User: The target is a pyridoxamine 5'-phosphate oxidase N-terminal domain-containing protein from Desulfarculaceae.

Target sequence: MLEDMLALVRGNHLCVLATVHQGEPHTSLMAYLSGEGGRRVYLITSSQTQKYRNVLAEPRVSLLIDDRREAAQVGAVKALSLSGACAPAPPEEQEELKARFARELSHLAGIVADPAAVVLAVQVRAMQLLAGPTQSSYVELD

Starting minibinder: MSEEELRKIFEELIKIAKELARESGDYDDIEQIEYKFYENPEGIEEAIPAALELIERLLKKMQ

The predicted pose of the binder on its target:
């Protein structure tokens, strides 16, 4: 069960990031890379964005990952909700993480090259998988 | 016009939009257009009009 969730994290590169500004939700389409076998998620964004400021003020975030592009039909879509704490990756890790984005998701080179680009790290605390109309699984990570 | 030429135009439009947005909160909209195009490069014909509409909005805010 947990392994299926981690495999979905490792096997995808797009998510919806949900952040909060003064009680108001904000969602963004984000590309991501996984770490720690899927227990950590890296995002890249400009420090000039509202989503970046939201994370600094309220680190609790949610991510939605789904396989709708791979699914044969809507009923076969798997959706994974992740909750966790988000913060800028440590300054000493930023250069290597940006190089990883450029190497593994080379189509994002324009975003990575932005002088204000910063990598965010999400430490995943919980996951919920919806794999079918009546199938739901929930796991907390320590 | 070639795909490479269209991509260069898009990149210049994004650069202009970012300069116009320095004093506003529109960076998120700019970044969403970038992600949409970079994840769907066949969509360049839609990405350029989207960037132009964003630039128009930014210019109106400066008035």
């Amino acid at each position: 069960m947990l392994e299926d969730m981690l495999a979905l994290v490792r096997g995808n590169h797009l998510c919806v990031l949900a952040t909060v500004h003064q009680g108001e939700p904000h969602t963004s389409l984000m590309a991501y890379l996984s770490g720690e076998g899927g227990r950590r998620v890296y995002l890249i964004t400009s420090s000039q964005t509202q989503k970046y400021r939201n994370v600094l003020a309220e680190p609790r975030v949610s991510l939605l990952i789904d396989d709708r592009r791979e699914a044969a039909q809507v009923g076969a879509v798997k959706a994974l909700s992740l909750s966790g704490a988000c913060a800028p990756a440590p300054p000493e890790e930023q250069e290597e993480l940006k190089a990883r984005f450029a190497r593994e998701l080379s189509h994002l080179a324009g975003i990575v090259a932005d002088p204000a680009a910063v990598v965010l790290a999400v430490q995943v605390r919980a996951m919920q998988l919806l794999a079918g109309p009546t199938q739901s699984s929930y796991v907390e990570l320590d | 016009m070639s795909e490479e030429e269209l991509r260069k135009i898009f990149e210049e439009l994004i650069k202009i939009a970012k300069e116009l947005a320095r004093e506003s909160g529109d960076y998120d909209d700019i970044e969403q257009i970038e992600y949409k195009f970079y994840e769907n490069p066949e969509g360049i014909e839609e990405a350029i009009p989207a960037a132009l509409e964003l630039i128009e909005r930014l210019l109106k805010k400066m008035q």

Expert: All structures here are model-generated, and the effects on binding are predicted from them, not measured.

User: Do the binder substitutions Y27F, Y38F and E39A disrupt association with the target?

Expert: No, predicted association is greatly promoted, and this becomes the running best. F38 leaves target H107, G110 and I111 for H13, L14, A31 and L105, keeping L108. A39 gives up hydrogen bonds to target H13 and H107, while F27 keeps the same neighbours. The mostly nonpolar patch plausibly suits phenylalanine, though no substitution is tested alone.

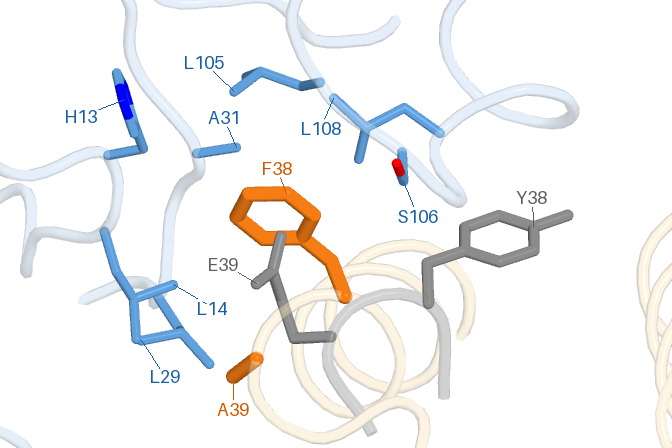
Y38F and E39A, old side chains gray and new orange, with target residues including H13, L14 and L108 in blue. Only one of the repeated predictions is pictured each time, with dashes for its possible hydrogen bonds; some don't hold up in repeat predictions, and the text doesn't count them.

User: What happens to binding with R7K, K36F and A39V?

Expert: It is predicted to get much weaker. Binder positions 7 and 36 lose touch with target H107 and L29, respectively. V39 reaches target L29 while binder Y35 loses it, which may reflect crowding.

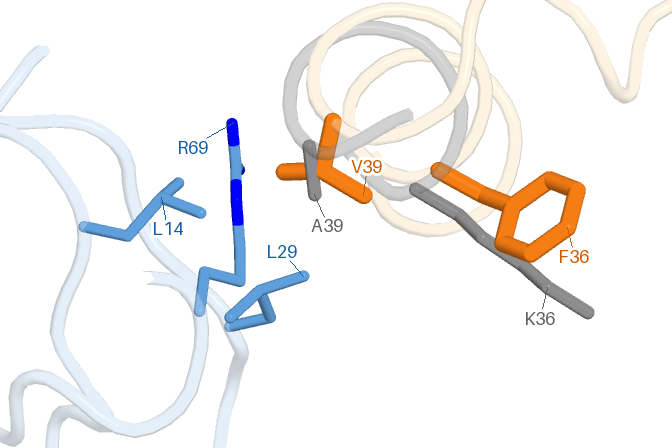
A39V and K36F beside target L14, L29 and R69.

User: Do R22K, E42S, P49E and A50S undermine what the running best does well?

Expert: No, they build on it in the predictions and are carried forward. None of these positions steadily touches the target before or after, and binder E31 loses contact with target I111, so the contacts don't explain the gain.

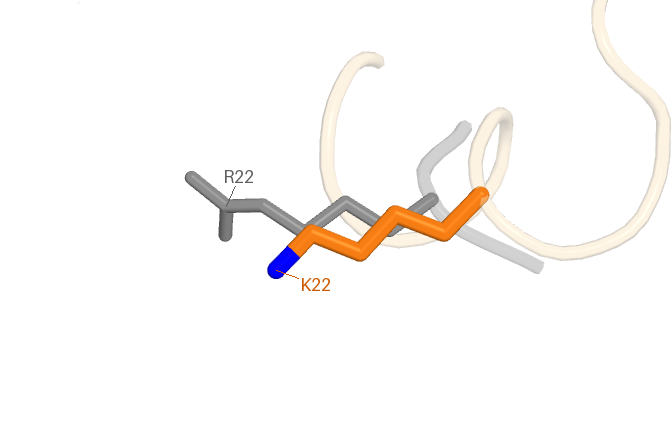
R22K, with no target residue close enough to draw.

User: Do F27H and E34Q make this a weaker binder?

Expert: No, a stronger one by prediction, and both join the running best. H27 still lies against target Q48 and T49, and Q34 against I111. Binder S24 gains contact with target T49 and a hydrogen bond to Q50, so the benefit may be indirect.

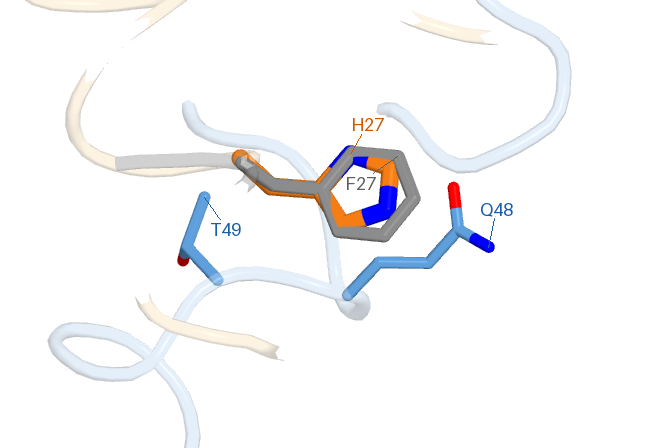
F27H beside target Q48 and T49.

User: Do R7E, S24N, E31V and K36R disrupt association?

Expert: Yes, severely in the model, which finds no reliable bound arrangement. Binder E31 normally hydrogen-bonds to target T45 and the S46 backbone and forms a salt bridge with K51. Valine's side chain can do none of this, a likely contributor.

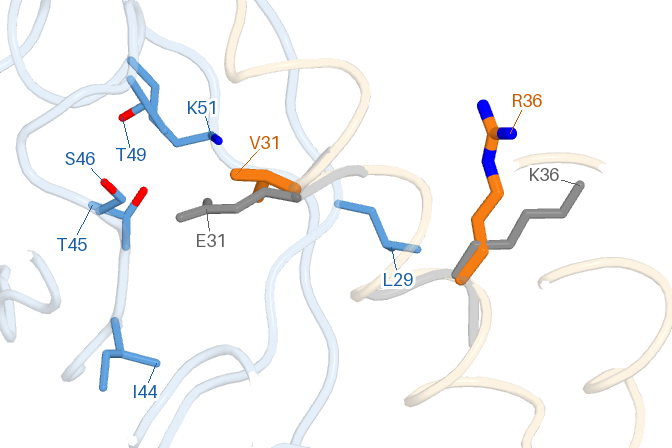
E31V and K36R overlaid on the earlier pose, near target L29, T45 and K51.

User: What happens if we go with S24D and E31K?

Expert: Predicted binding gets much weaker, and the binder's placement is uncertain. Lysine would put a positive charge beside target K51, probably turning attraction into repulsion. Aspartate may also disturb serine's bonding to target Q50.

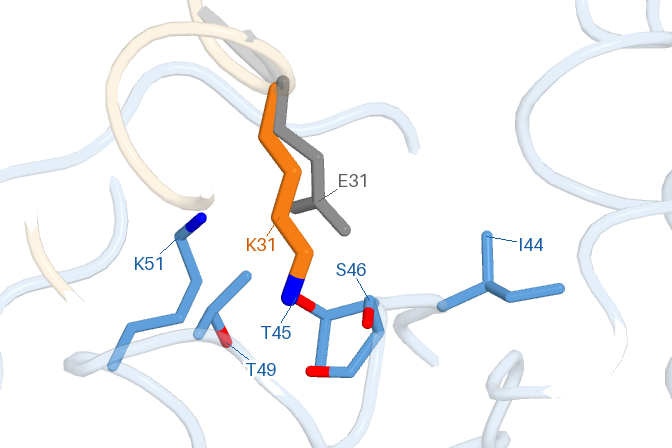
E31K overlaid on the earlier pose, near target T45, S46 and K51.

User: Do Y35N and F38W undermine the running best?

Expert: Yes, computed binding weakens. N35 hydrogen-bonds to the target backbone at L29 and A31, but loses tyrosine's bond to I44 and its packing against M30, L108 and I111. W38 keeps phenylalanine's partners and adds target H107, so the missing tyrosine ring seems the likelier cause.

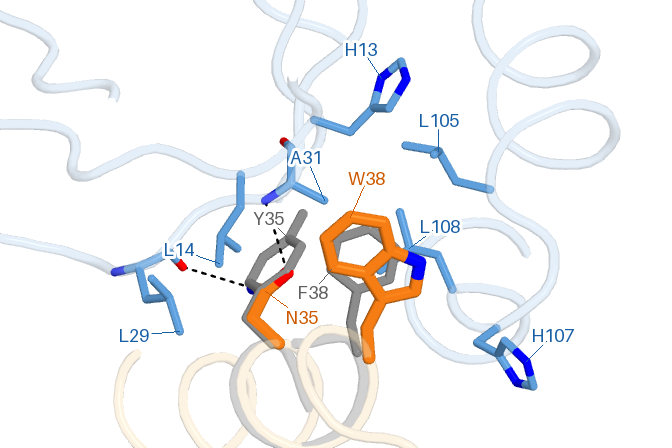
F38W and Y35N among target L14, L29, A31 and H107.

User: Do E31R and F38I make it a weaker binder?

Expert: Yes, far weaker by prediction, with no dependable docking. Arginine would face the like charge of target K51, and isoleucine may fill the patch around target L14 and L108 less well than a flat ring.

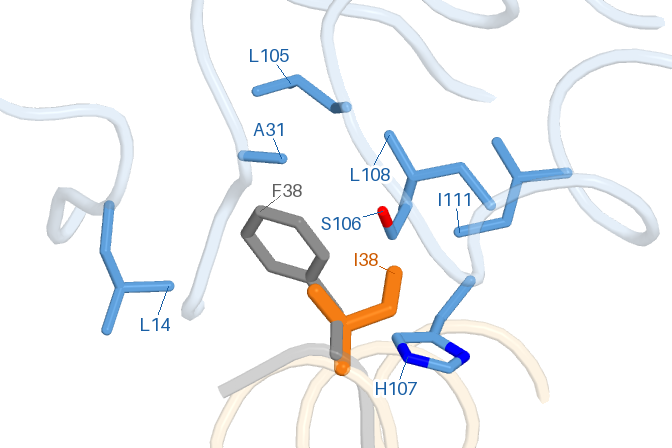
F38I overlaid on the earlier pose, near target L14, L105 and L108.

User: Does a round of E11R, S24P and E31I disrupt association?

Expert: Yes, modelled association is badly disrupted, leaving no trustworthy complex. Binder E11 has no stable contact to lose. Proline lacks serine's hydroxyl and isoleucine lacks glutamate's charge, so polar links to target Q50, T45 and K51 probably suffer.

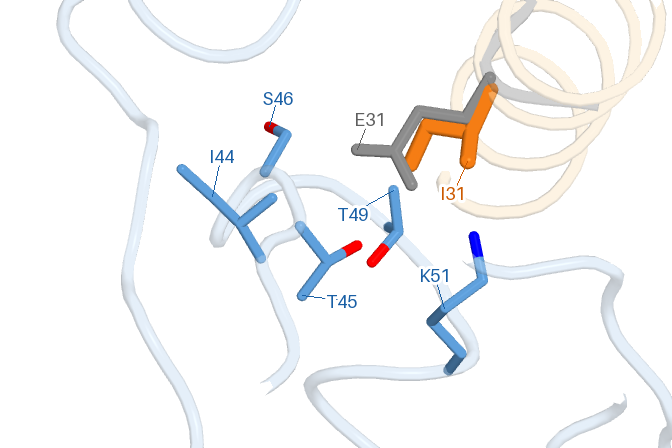
E31I overlaid on the earlier pose, near target T45, S46 and K51.

User: What happens to binding with S24T and F37L?

Expert: It is expected to get weaker. T24 loses serine's contacts with target T49, Q50 and R53, and L37 loses the ring's contact with target H107. Threonine's extra methyl may fit poorly in this helix, but either loss could matter.

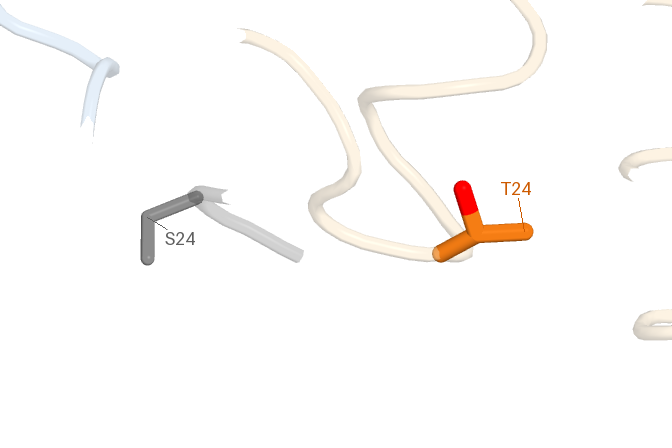
S24T with the old binder overlaid on the new pose and no target residue within drawing range.

User: Do Y35W and P41L undermine the existing interface?

Expert: Yes, heavily, according to the predictions. W35 keeps tyrosine's nonpolar partners but loses the hydrogen bond to the target's I44 backbone, suggesting that bulk cannot replace the hydroxyl. L41 also gives up proline's contact with target H107 and only grazes L29 and R69.

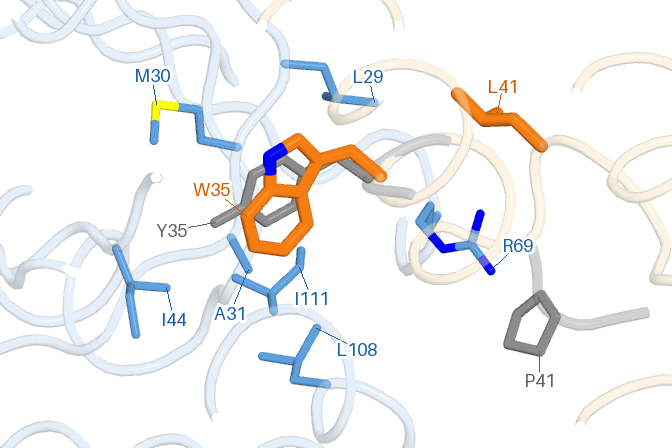
Y35W and P41L near target M30, I44 and R69.

User: Do E11L, E31P, Q32M and Y35E weaken the binder?

Expert: Yes, predicted binding is far weaker, with no clear placement. The binder's E31, Q32 and Y35 all hydrogen-bond to the target backbone, and all are replaced at once. Proline may also kink the helix, while E35 would bring charge into nonpolar surroundings.

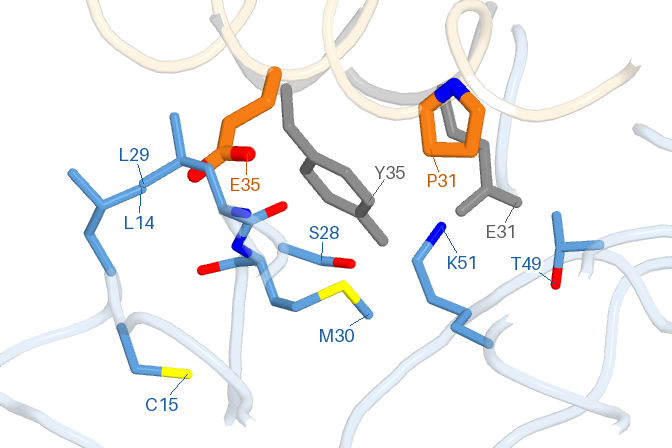
Y35E and E31P overlaid on the earlier pose, near target L29, M30 and K51.

User: Do R7Q and E31L disrupt association?

Expert: Yes, sharply in the model, and no convincing complex emerges. Binder R7 only brushes target H107, so the likelier cause is leucine's inability to take over glutamate's bonds to target T45, S46 and K51.

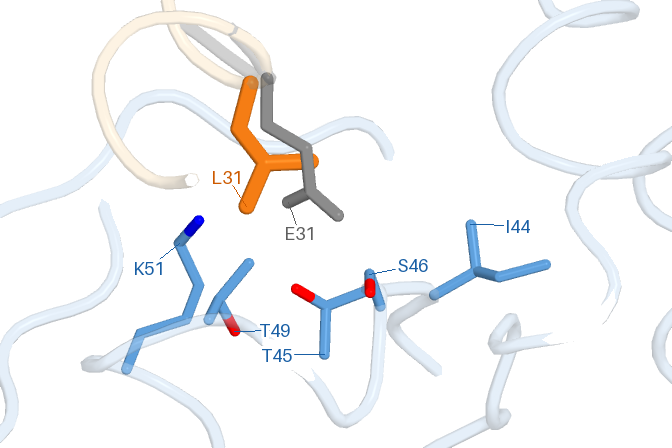
E31L overlaid on the earlier pose, near target T45, S46 and K51.

User: What happens if we go with K18M, D28V, K36R and F37T?

Expert: Computed binding gets much weaker, and the bound geometry is unresolved. The substitutions remove the charges that pair binder K18 with target D114 and binder D28 with target K51, plus the ring against target H107. Any of these could contribute.

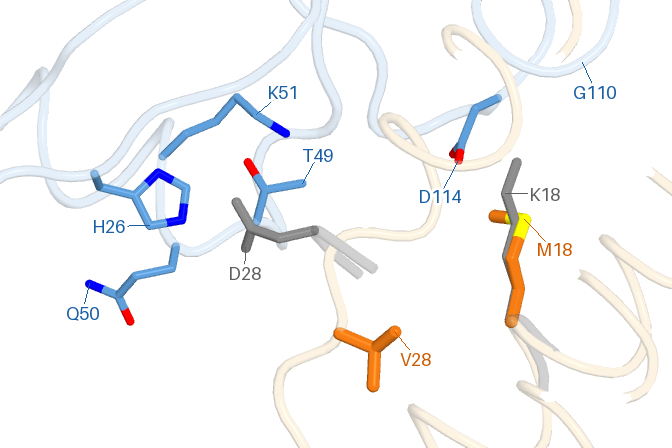
D28V and K18M overlaid on the earlier pose, near target Q50, K51 and D114.

User: Do Y35L and A39H undermine the running best?

Expert: Yes, predicted binding falls. L35 keeps target M30 and I111 but loses L29, A31, L108 and the bond to I44. H39 adds packing against target R69, apparently too little to compensate.

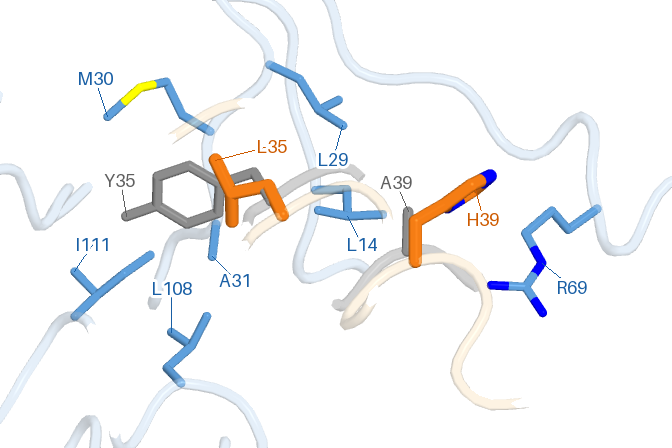
Y35L and A39H near target L14, M30, R69 and I111.

User: Do E31N, F37Y, A39F and P41I make this a weaker binder?

Expert: Yes, a far weaker one in the model, which cannot place it reliably. Asparagine is polar but cannot form glutamate's salt bridge with target K51. Phenylalanine may crowd alanine's spot by target L14, and the other substitutions alter both side chains resting on target H107.

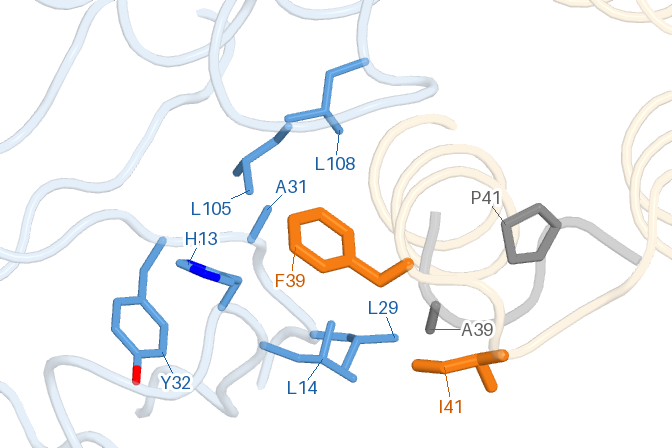
A39F and P41I overlaid on the earlier pose, near target H13, L14 and L29.

User: Which design is best overall?

Expert: The one from round four, predicted to bind far better than the start. It carries R22K, Y27H, E34Q, Y38F, E39A, E42S, P49E and A50S.

Its sequence: MSEEELRKIFEELIKIAKELAKESGDHDDIEQIQYKFFANPSGIEEAIESALELIERLLKKMQ

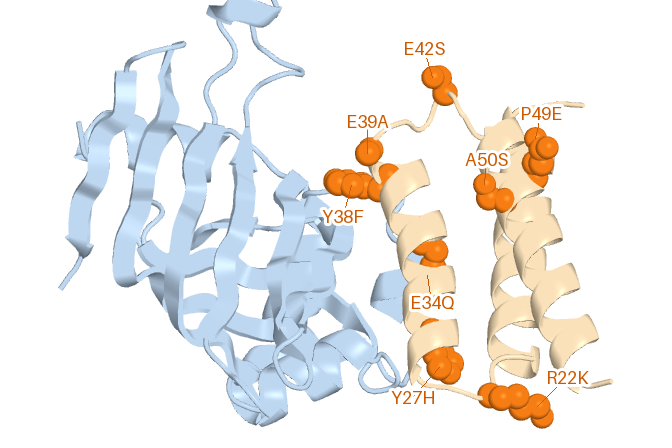
The final complex, with the target pale blue, the binder pale orange and side chains that differ from the start as orange spheres.

User: What does this target want from a binder?

Expert: The predictions favor a binder whose second helix offers a polar stretch followed by an aromatic one. Acidic D28 and E31 pair with target K51, and small S24 hydrogen-bonds to target Q50. Binder Y35 supplies a ring for target M30, L108 and I111 and a hydroxyl for the I44 backbone. Phenylalanine at 38 and a small residue at 39 suit the patch around target L14. At the edges, binder F37 and P41 rest on target H107, and basic K18 pairs with target D114.

They disfavor replacing E31 or Y35, stripping the charges at 18 and 28, or enlarging 24 or 39. Every round combines substitutions, so these preferences are inferences, best supported for binder E31 and Y35.